A binder at this site has to satisfy charged and greasy surfaces at once, because the target's loops place aspartates and lysines close to exposed valines and isoleucines, with a strand edge nearby. Covering such a patch strips water from polar groups, a cost that has to be repaid. The target was a YbaK/aminoacyl-tRNA synthetase-associated domain-containing protein from Bacillota, and the binder was a 123-residue nanobody.

Target sequence: MTPYEQVKSKLDELNISYDMVEHPPVYTMEEADKYIEGKVGIRTKSLFLTDNKKRRYYLVFMDDDKRLDMKQFGEIIGEKHLKFASENLLMEKLGLKPGFVSIFGLLNNTQKDVQVYFEKDIVSDIPLTFHPNDNTKTMFIGMDDLKKFLNSLGFSYHVVSI

Starting nanobody: EVQLVESGGGLVQPGRSLTLSCAASGFTIGDNYAGWYRQAPGKQRELVAAIVGRYTSYADSVKGRFTISRDNAKNSIYLQMNSLRPEDTALYYCAINEFKGRVGLITEMYYYWGQGTQVTVSS

The two are predicted to dock like this:
Amino acid sequence: MTPYEQVKSKLDELNISYDMVEHPPVYTMEEADKYIEGKVGIRTKSLFLTDNKKRRYYLVFMDDDKRLDMKQFGEIIGEKHLKFASENLLMEKLGLKPGFVSIFGLLNNTQKDVQVYFEKDIVSDIPLTFHPNDNTKTMFIGMDDLKKFLNSLGFSYHVVSI
Amino acid sequence: EVQLVESGGGLVQPGRSLTLSCAASGFTIGDNYAGWYRQAPGKQRELVAAIVGRYTSYADSVKGRFTISRDNAKNSIYLQMNSLRPEDTALYYCAINEFKGRVGLITEMYYYWGQGTQVTVSS
Repeated sequence: MTPYEQVKSKLDELNISYDMVEHPPVYTMEEADKYIEGKVGIRTKSLFLTDNKKRRYYLVFMDDDKRLDMKQFGEIIGEKHLKFASENLLMEKLGLKPGFVSIFGLLNNTQKDVQVYFEKDIVSDIPLTFHPNDNTKTMFIGMDDLKKFLNSLGFSYHVVSI
Repeated sequence: EVQLVESGGGLVQPGRSLTLSCAASGFTIGDNYAGWYRQAPGKQRELVAAIVGRYTSYADSVKGRFTISRDNAKNSIYLQMNSLRPEDTALYYCAINEFKGRVGLITEMYYYWGQGTQVTVSS
């Protein structure tokens, strides 16, 4: 089963509906956006962070147009040494390559040790955009359905104002 | 105390226009989520239009006819309804969510709803 087929299978199991666009491989939201132009959905970015000294891992979703203030986020969550995770750590924890980071990578987080954060500006009734672990596809999916997905895997989440 | 007051509803002929407004007090709308919803008799409430930050969203049935906007100086959201049809007849509600929580972490999210304003499109 491909990474995409695993995502689709899980969403079908949960009776979650979504819209999707297929396109050539893309590595940034800016590249993807030209193929999904005009479709309604918050353009998100996914940031995988670590305080590796303490073996703590964070997946943060926010509007692509915003920049994460790493110091501010660290202060909010009580971490002094946050950094972006390496490619190796991304593969180990989420089974994803750079450019593929997605909420759906949590299907591969068997240790359940990734903490999930949504920035408040993307939490609404407007759908969010994510790759379904496949950078040739962009999925449009509602926040309530993403909560159902997370709960089905045993993850909680936090909402943060940055 | 947060209050939302809708206005601008009424009886209009098909093809005409109305502007709904929703004035907020006790809360600054800013870039927060705001939406217009409608409920016709015997039907479920449906999202008509929404705005959050730079994003707007519309139900397929109103695309090209309705426009949501925000005026932060008046702490209000608006729904411009053009080319009205009988099937647009409904009670229209505005809703705004408010995030509450301690420093930086959000532990509570509230949707505030107005009491609604009636729009009736009939000849």

All structures and binding changes here came from computed predictions, not measurements. Numbering is sequential along each chain and follows no antibody scheme. Each round modified the incumbent, meaning the best design so far, and was judged against it.

Round 1 made the substitution G53R in CDR2, where the glycine had no consistent contact with the target. Predicted affinity rose sharply, and the variant became the incumbent. The arginine formed salt bridges with target D63, D65 and D121 and lay against K66, while binder I106 lost touch with target S161. Placing a positive charge among three carboxylates probably accounted for the gain.

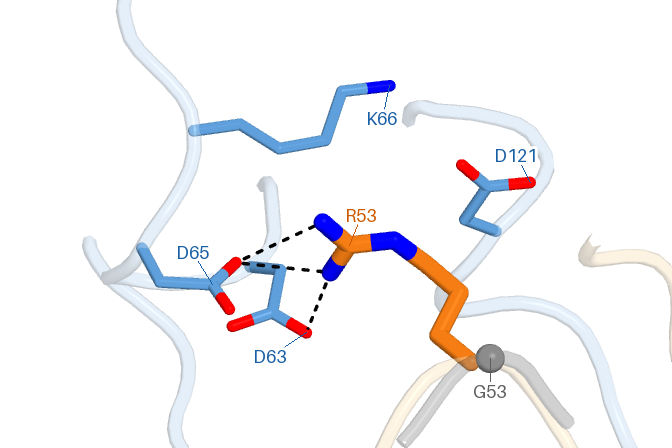
G53R, with the old residue in gray, the new side chain in orange, and target D63, D65, K66 and D121 in blue. The close-ups each come from a single predicted structure, whose polar contacts are dashed; the text follows the consensus of the predictions, so the two can differ.

Round 2 paired V52L in CDR2 with F99W in CDR3. The valine had rested on target I126, and the phenylalanine on target K120, V123 and V159. The modelled interface was about as good as before, so the incumbent stayed. The leucine only grazed the target, while the tryptophan kept the old ring's partners and added a hydrogen bond to the K120 backbone. Binder Y111 lost a hydrogen bond to target D125. Gains and losses may have cancelled, but the two substitutions could not be judged separately.

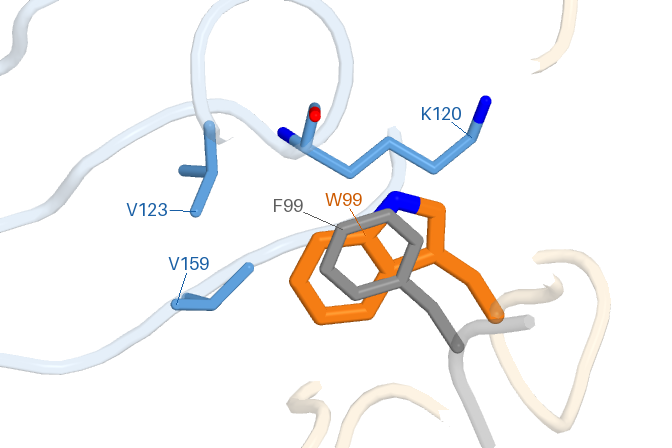
F99W beside target K120, V123 and V159.

Round 3 tried F99L, replacing that same ring against target K120, V123 and V159. Predicted affinity fell. Of the three partners, the leucine retained only K120, which suggests that it was too small to span the hydrophobic surface of the two valines.

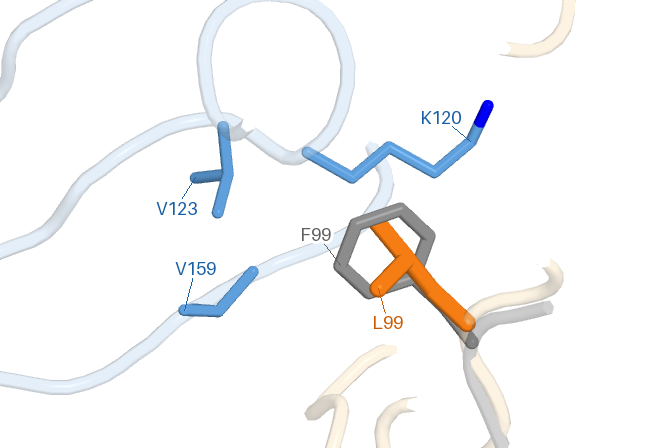
F99L with target K120, V123 and V159.

In round 4, R53N put a short, neutral amide in place of the arginine that bridged target D63, D65 and D121. The modelled interface deteriorated. The asparagine scarcely reached D63, all three salt bridges disappeared, and binder Y33 lost a hydrogen bond to target D125. The position seemed to need charge, reach or both.

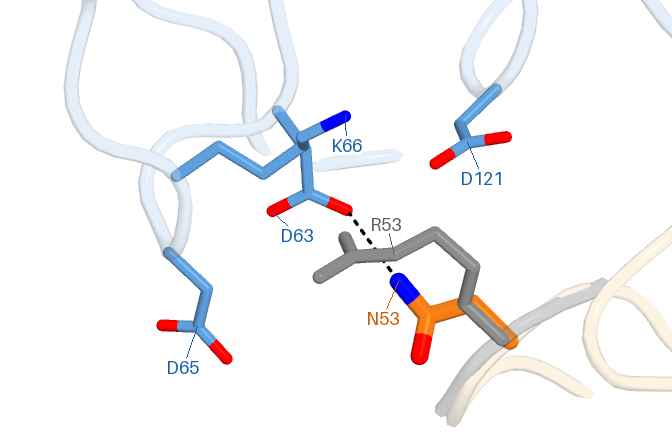
R53N with target D63, D65, K66 and D121.

Round 5 introduced S57A in CDR2, where the serine sat against target I126. The modelled interface improved, and the alanine was carried forward. It touched the same isoleucine, although binder V52 lost its own contact there. No new contact explained the gain, but a methyl group plausibly suited this nonpolar neighbor better than a hydroxyl, which is costly to remove from water.

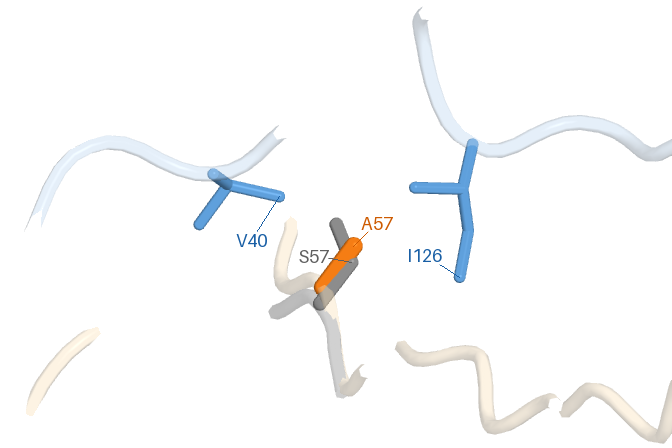
S57A near target V40 and I126.

Round 6 tested Y55Q in CDR2. The tyrosine had lain against target G41, I42 and D63, hydrogen bonding to D63 and to the backbone of R43. Predicted affinity dropped. The glutamine kept the I42 contact and the D63 hydrogen bond but gave up the rest. Binder R54 also lost its salt bridge to target D63, and binder R53 sat close to the like charge of target K66. A flexible polar side chain may have packed less well and unsettled the charged network next door.

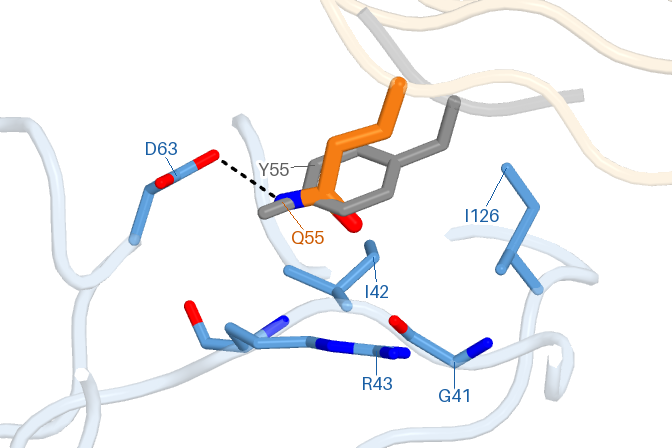
Y55Q among target G41, I42, R43, D63 and I126.

Round 7 moved to CDR1 with Y33N, removing a ring that covered target S124 and D125 and hydrogen bonded to the latter. Predicted affinity hardly moved, and the tyrosine was retained. The asparagine touched only S124, while binder V52 picked up contacts with target S124 and I126. That may have compensated, or the lost hydrogen bond may have been worth little.

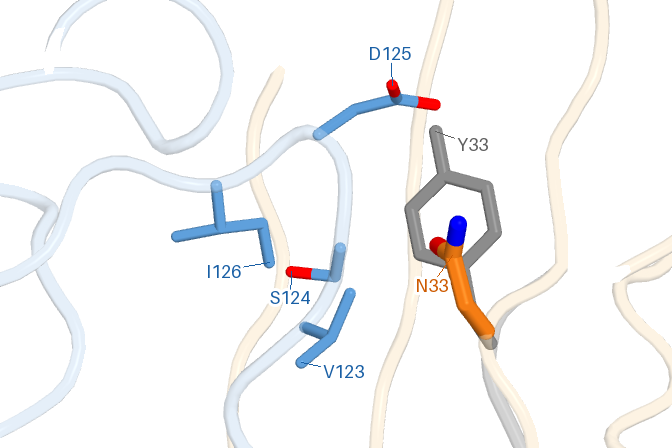
Y33N alongside target V123, S124, D125 and I126.

In round 8, A57V enlarged the alanine facing target I126. The result was a poorer modelled interface. The valine reached both V40 and I126 on the target, but binder A50 lost its contact with I126. With alanine ahead of both serine and valine, the likeliest reading was a nonpolar spot with little room for a branched side chain.

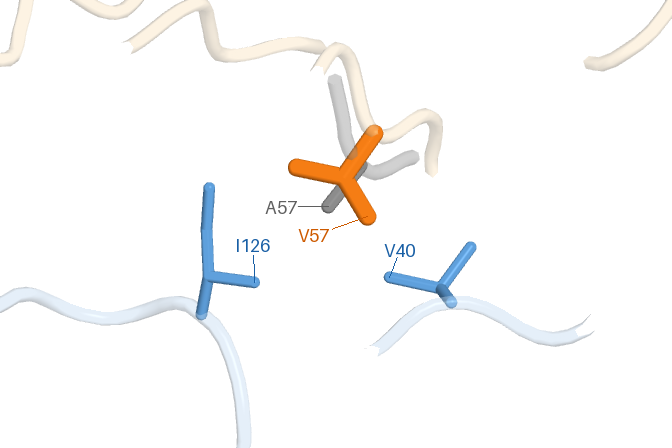
A57V near target V40 and I126.

Round 9 combined N97L and V103K in CDR3. The asparagine had only brushed target V123, and the valine was similarly marginal at target I76. Predicted affinity rose, and both substitutions entered the incumbent. The leucine settled against target S124, whereas the lysine remained at the fringe of I76. Binder Y33 and V52 gained contacts with target I126, and binder I106 with target K120. Binder R53 packed less closely with target D63 but kept the salt bridge. Tighter packing around the leucine is a reasonable guess, though neither substitution was tested alone.

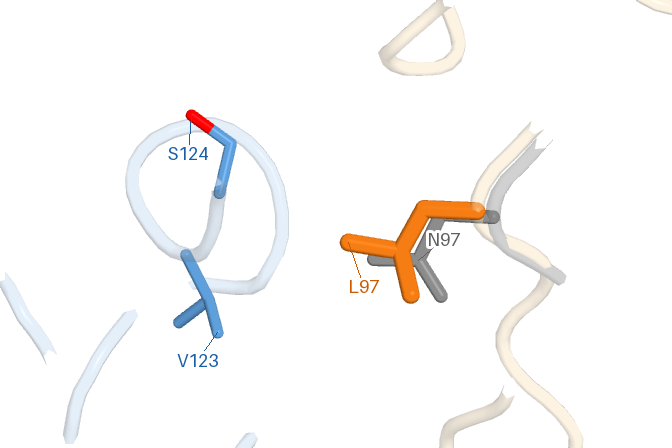
N97L beside target V123 and S124.

Round 10 made R53Y and I106W together. The arginine had engaged the target's three clustered aspartates. The CDR3 isoleucine had contacted target K120, V159 and V160, with a backbone hydrogen bond to V159. The modelled interface deteriorated severely. The binder could no longer be placed reliably on the target, so there were no new contacts to interpret. Losing the charge, forcing an indole against the strand, or both could have been responsible.

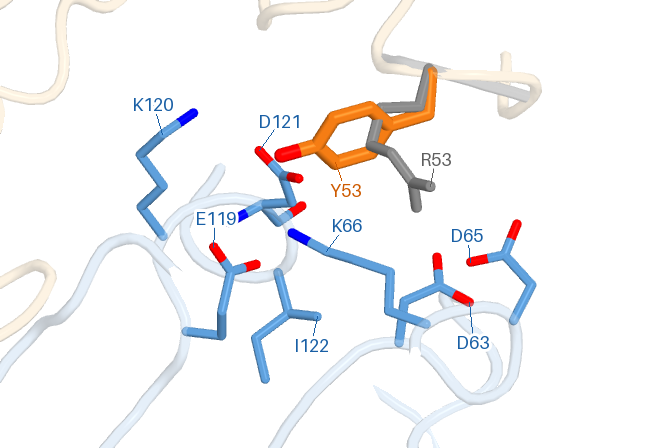
R53Y, laid onto the earlier design's pose, with nearby target residues including D63, D65, K66 and D121.

Round 11 tried Y111F in CDR3, deleting the hydroxyl of a tyrosine that hydrogen bonded to target D125. Predicted affinity stayed about level, and the incumbent stood. The phenylalanine made only glancing contact with D125, and binder V52 slipped off target I126. As in round 7, an individual hydrogen bond to this aspartate appeared dispensable, perhaps because the carboxylate had other partners.

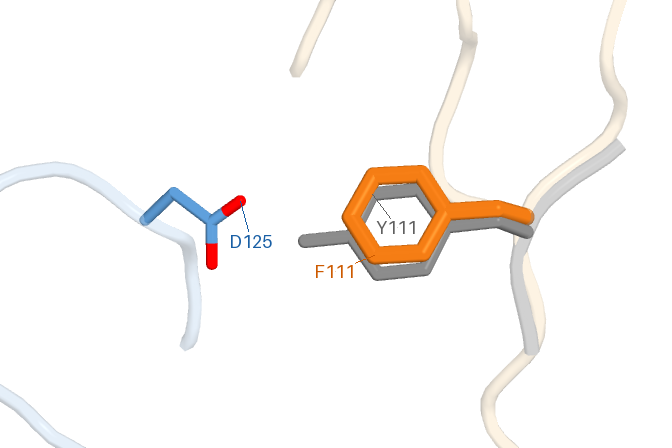
Y111F next to target D125.

Round 12 applied Y55I to the tyrosine that contacted target G41, I42, R43 and D63. The modelled interface neither improved nor deteriorated appreciably, so the substitution was not kept. The isoleucine touched only I42 and made neither of the tyrosine's hydrogen bonds, while binder framework residue L47 gained a contact with target D125. Since glutamine had kept one of those bonds and still fared worse, hydrophobic bulk against I42 probably mattered more than hydrogen bonding.

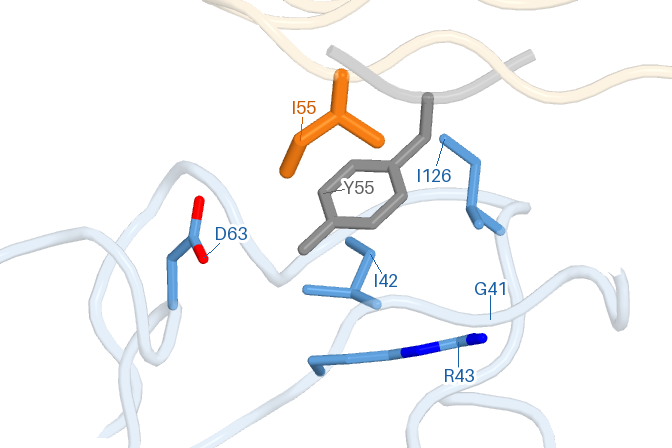
Y55I among target G41, I42, R43, D63 and I126.

In round 13, R53K exchanged the arginine at target D63, D65, K66 and D121 for a lysine. There was no real change in predicted affinity, and arginine remained in the incumbent. The lysine made all three salt bridges, though it no longer leaned on K66. Taken with the asparagine result, this pointed to a positive charge on a long side chain as the requirement, with no special need for a guanidinium group.

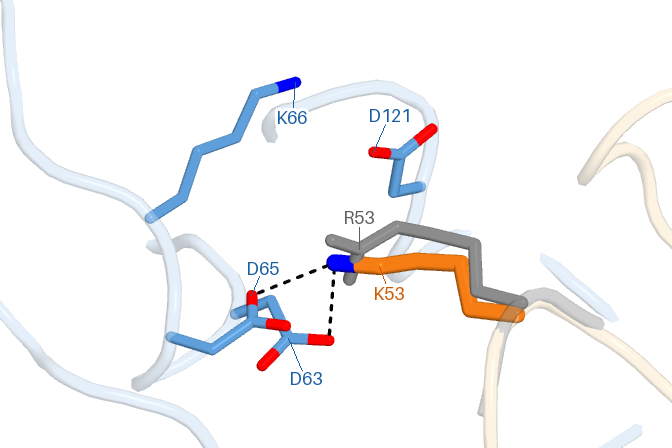
R53K with target D63, D65, K66 and D121.

Round 14 tested F99W by itself, at a stage when the phenylalanine touched target K120 and V123. Predicted affinity fell. The tryptophan added target V159 to those partners, but binder I106 lost target K120 and binder V52 lost target I126. The larger ring may have disturbed the surrounding packing. Its neutral showing in round 2 had come alongside V52L and in an earlier incumbent, so the cost may have depended on context.

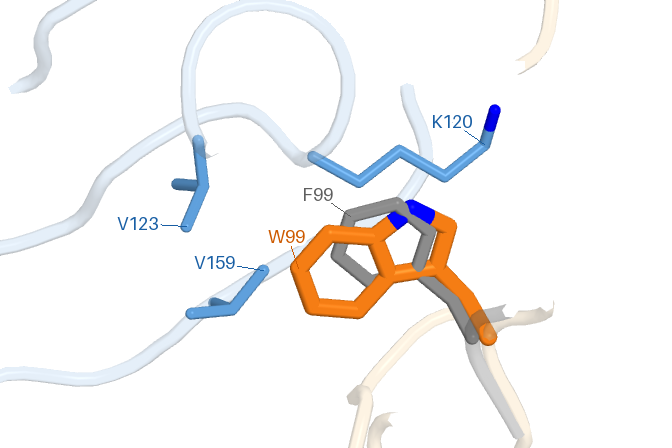
F99W with target K120, V123 and V159.

Round 15 brought L97F and L105P into CDR3. Binder L97 had rested on target S124, while L105 had only skimmed target I76, V159 and V160. The pair made the modelled interface worse. The phenylalanine still met S124 and the proline sat against I76, but binder Y33 and V52 both lost target I126. Either extra bulk at 97 or proline's restricted backbone at 105 could have shifted the loop.

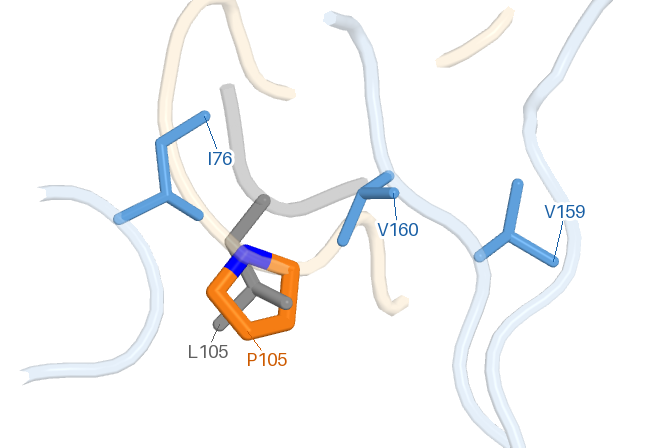
L105P near target I76, V159 and V160.

Round 16 made G104T in CDR3, at a glycine whose backbone hydrogen bonded to that of target S161. Predicted affinity declined. The threonine preserved the bond and added a contact with target I76, so the contacts did not explain the result. The loop may have relied on backbone angles that glycine adopts more easily than a branched residue.

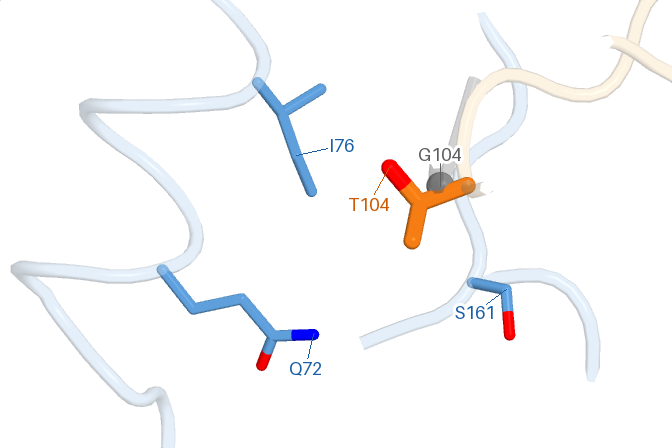
G104T with target Q72, I76 and S161.

Round 17 combined V52W in CDR2 with M109F in CDR3, whose original side chains had touched target I126 and V123, respectively. Predicted affinity was essentially unchanged, and neither was adopted. Both rings kept those partners, the tryptophan adding target I42 and the phenylalanine target V159. Among other shifts, binder R54 lost its salt bridge to target D63 and binder A50 lost target I126. The added bulk seemed to trade existing contacts for new ones.

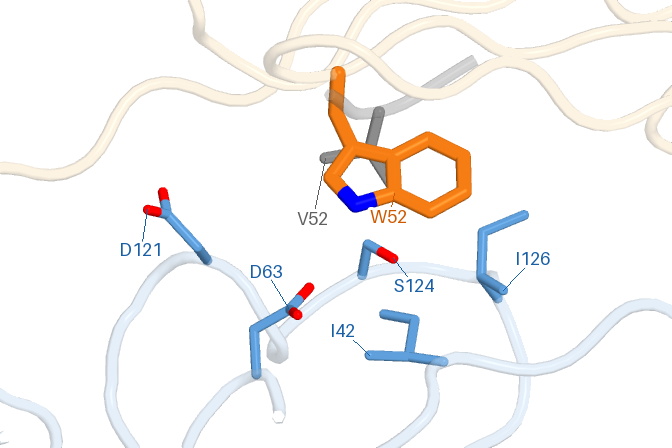
V52W among target I42, D63, D121, S124 and I126.

The best design overall was the incumbent from round 9, carrying G53R, S57A, N97L and V103K. Its interface was modelled with confidence, and its predicted affinity was far above that of the start.

Final nanobody: EVQLVESGGGLVQPGRSLTLSCAASGFTIGDNYAGWYRQAPGKQRELVAAIVRRYTAYADSVKGRFTISRDNAKNSIYLQMNSLRPEDTALYYCAILEFKGRKGLITEMYYYWGQGTQVTVSS

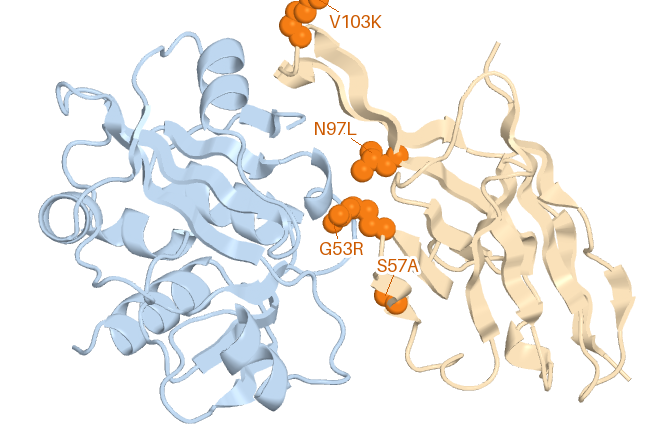
The whole final complex, with the target in pale blue, the binder in pale orange, and side chains that differ from the start as orange spheres.

For this target, the predictions favored above all a long, positively charged side chain at binder position 53, either arginine or lysine, reaching target D63, D65 and D121, with binder R54 alongside. Around that charge they favored nonpolar residues of the appropriate size: alanine at binder 57 against target I126, tyrosine or isoleucine at binder 55 against target I42, and phenylalanine at binder 99 against target K120 and V123. Binder L97 and K103 were favored as a pair. The best model also held target S161 and V159 through the backbones of binder G104 and I106, whereas the hydrogen bonds from binder Y33 and Y111 to target D125 could each be spared.

On the binder, the predictions argued against a neutral residue at 53, glutamine at 55, serine or valine at 57, leucine or a lone tryptophan substitution at 99, threonine at 104, and the pairs L97F with L105P and R53Y with I106W. Larger side chains often touched more of the target without raising predicted affinity, so the favored approach was to match the acidic cluster and then fit each hydrophobic residue to the space available.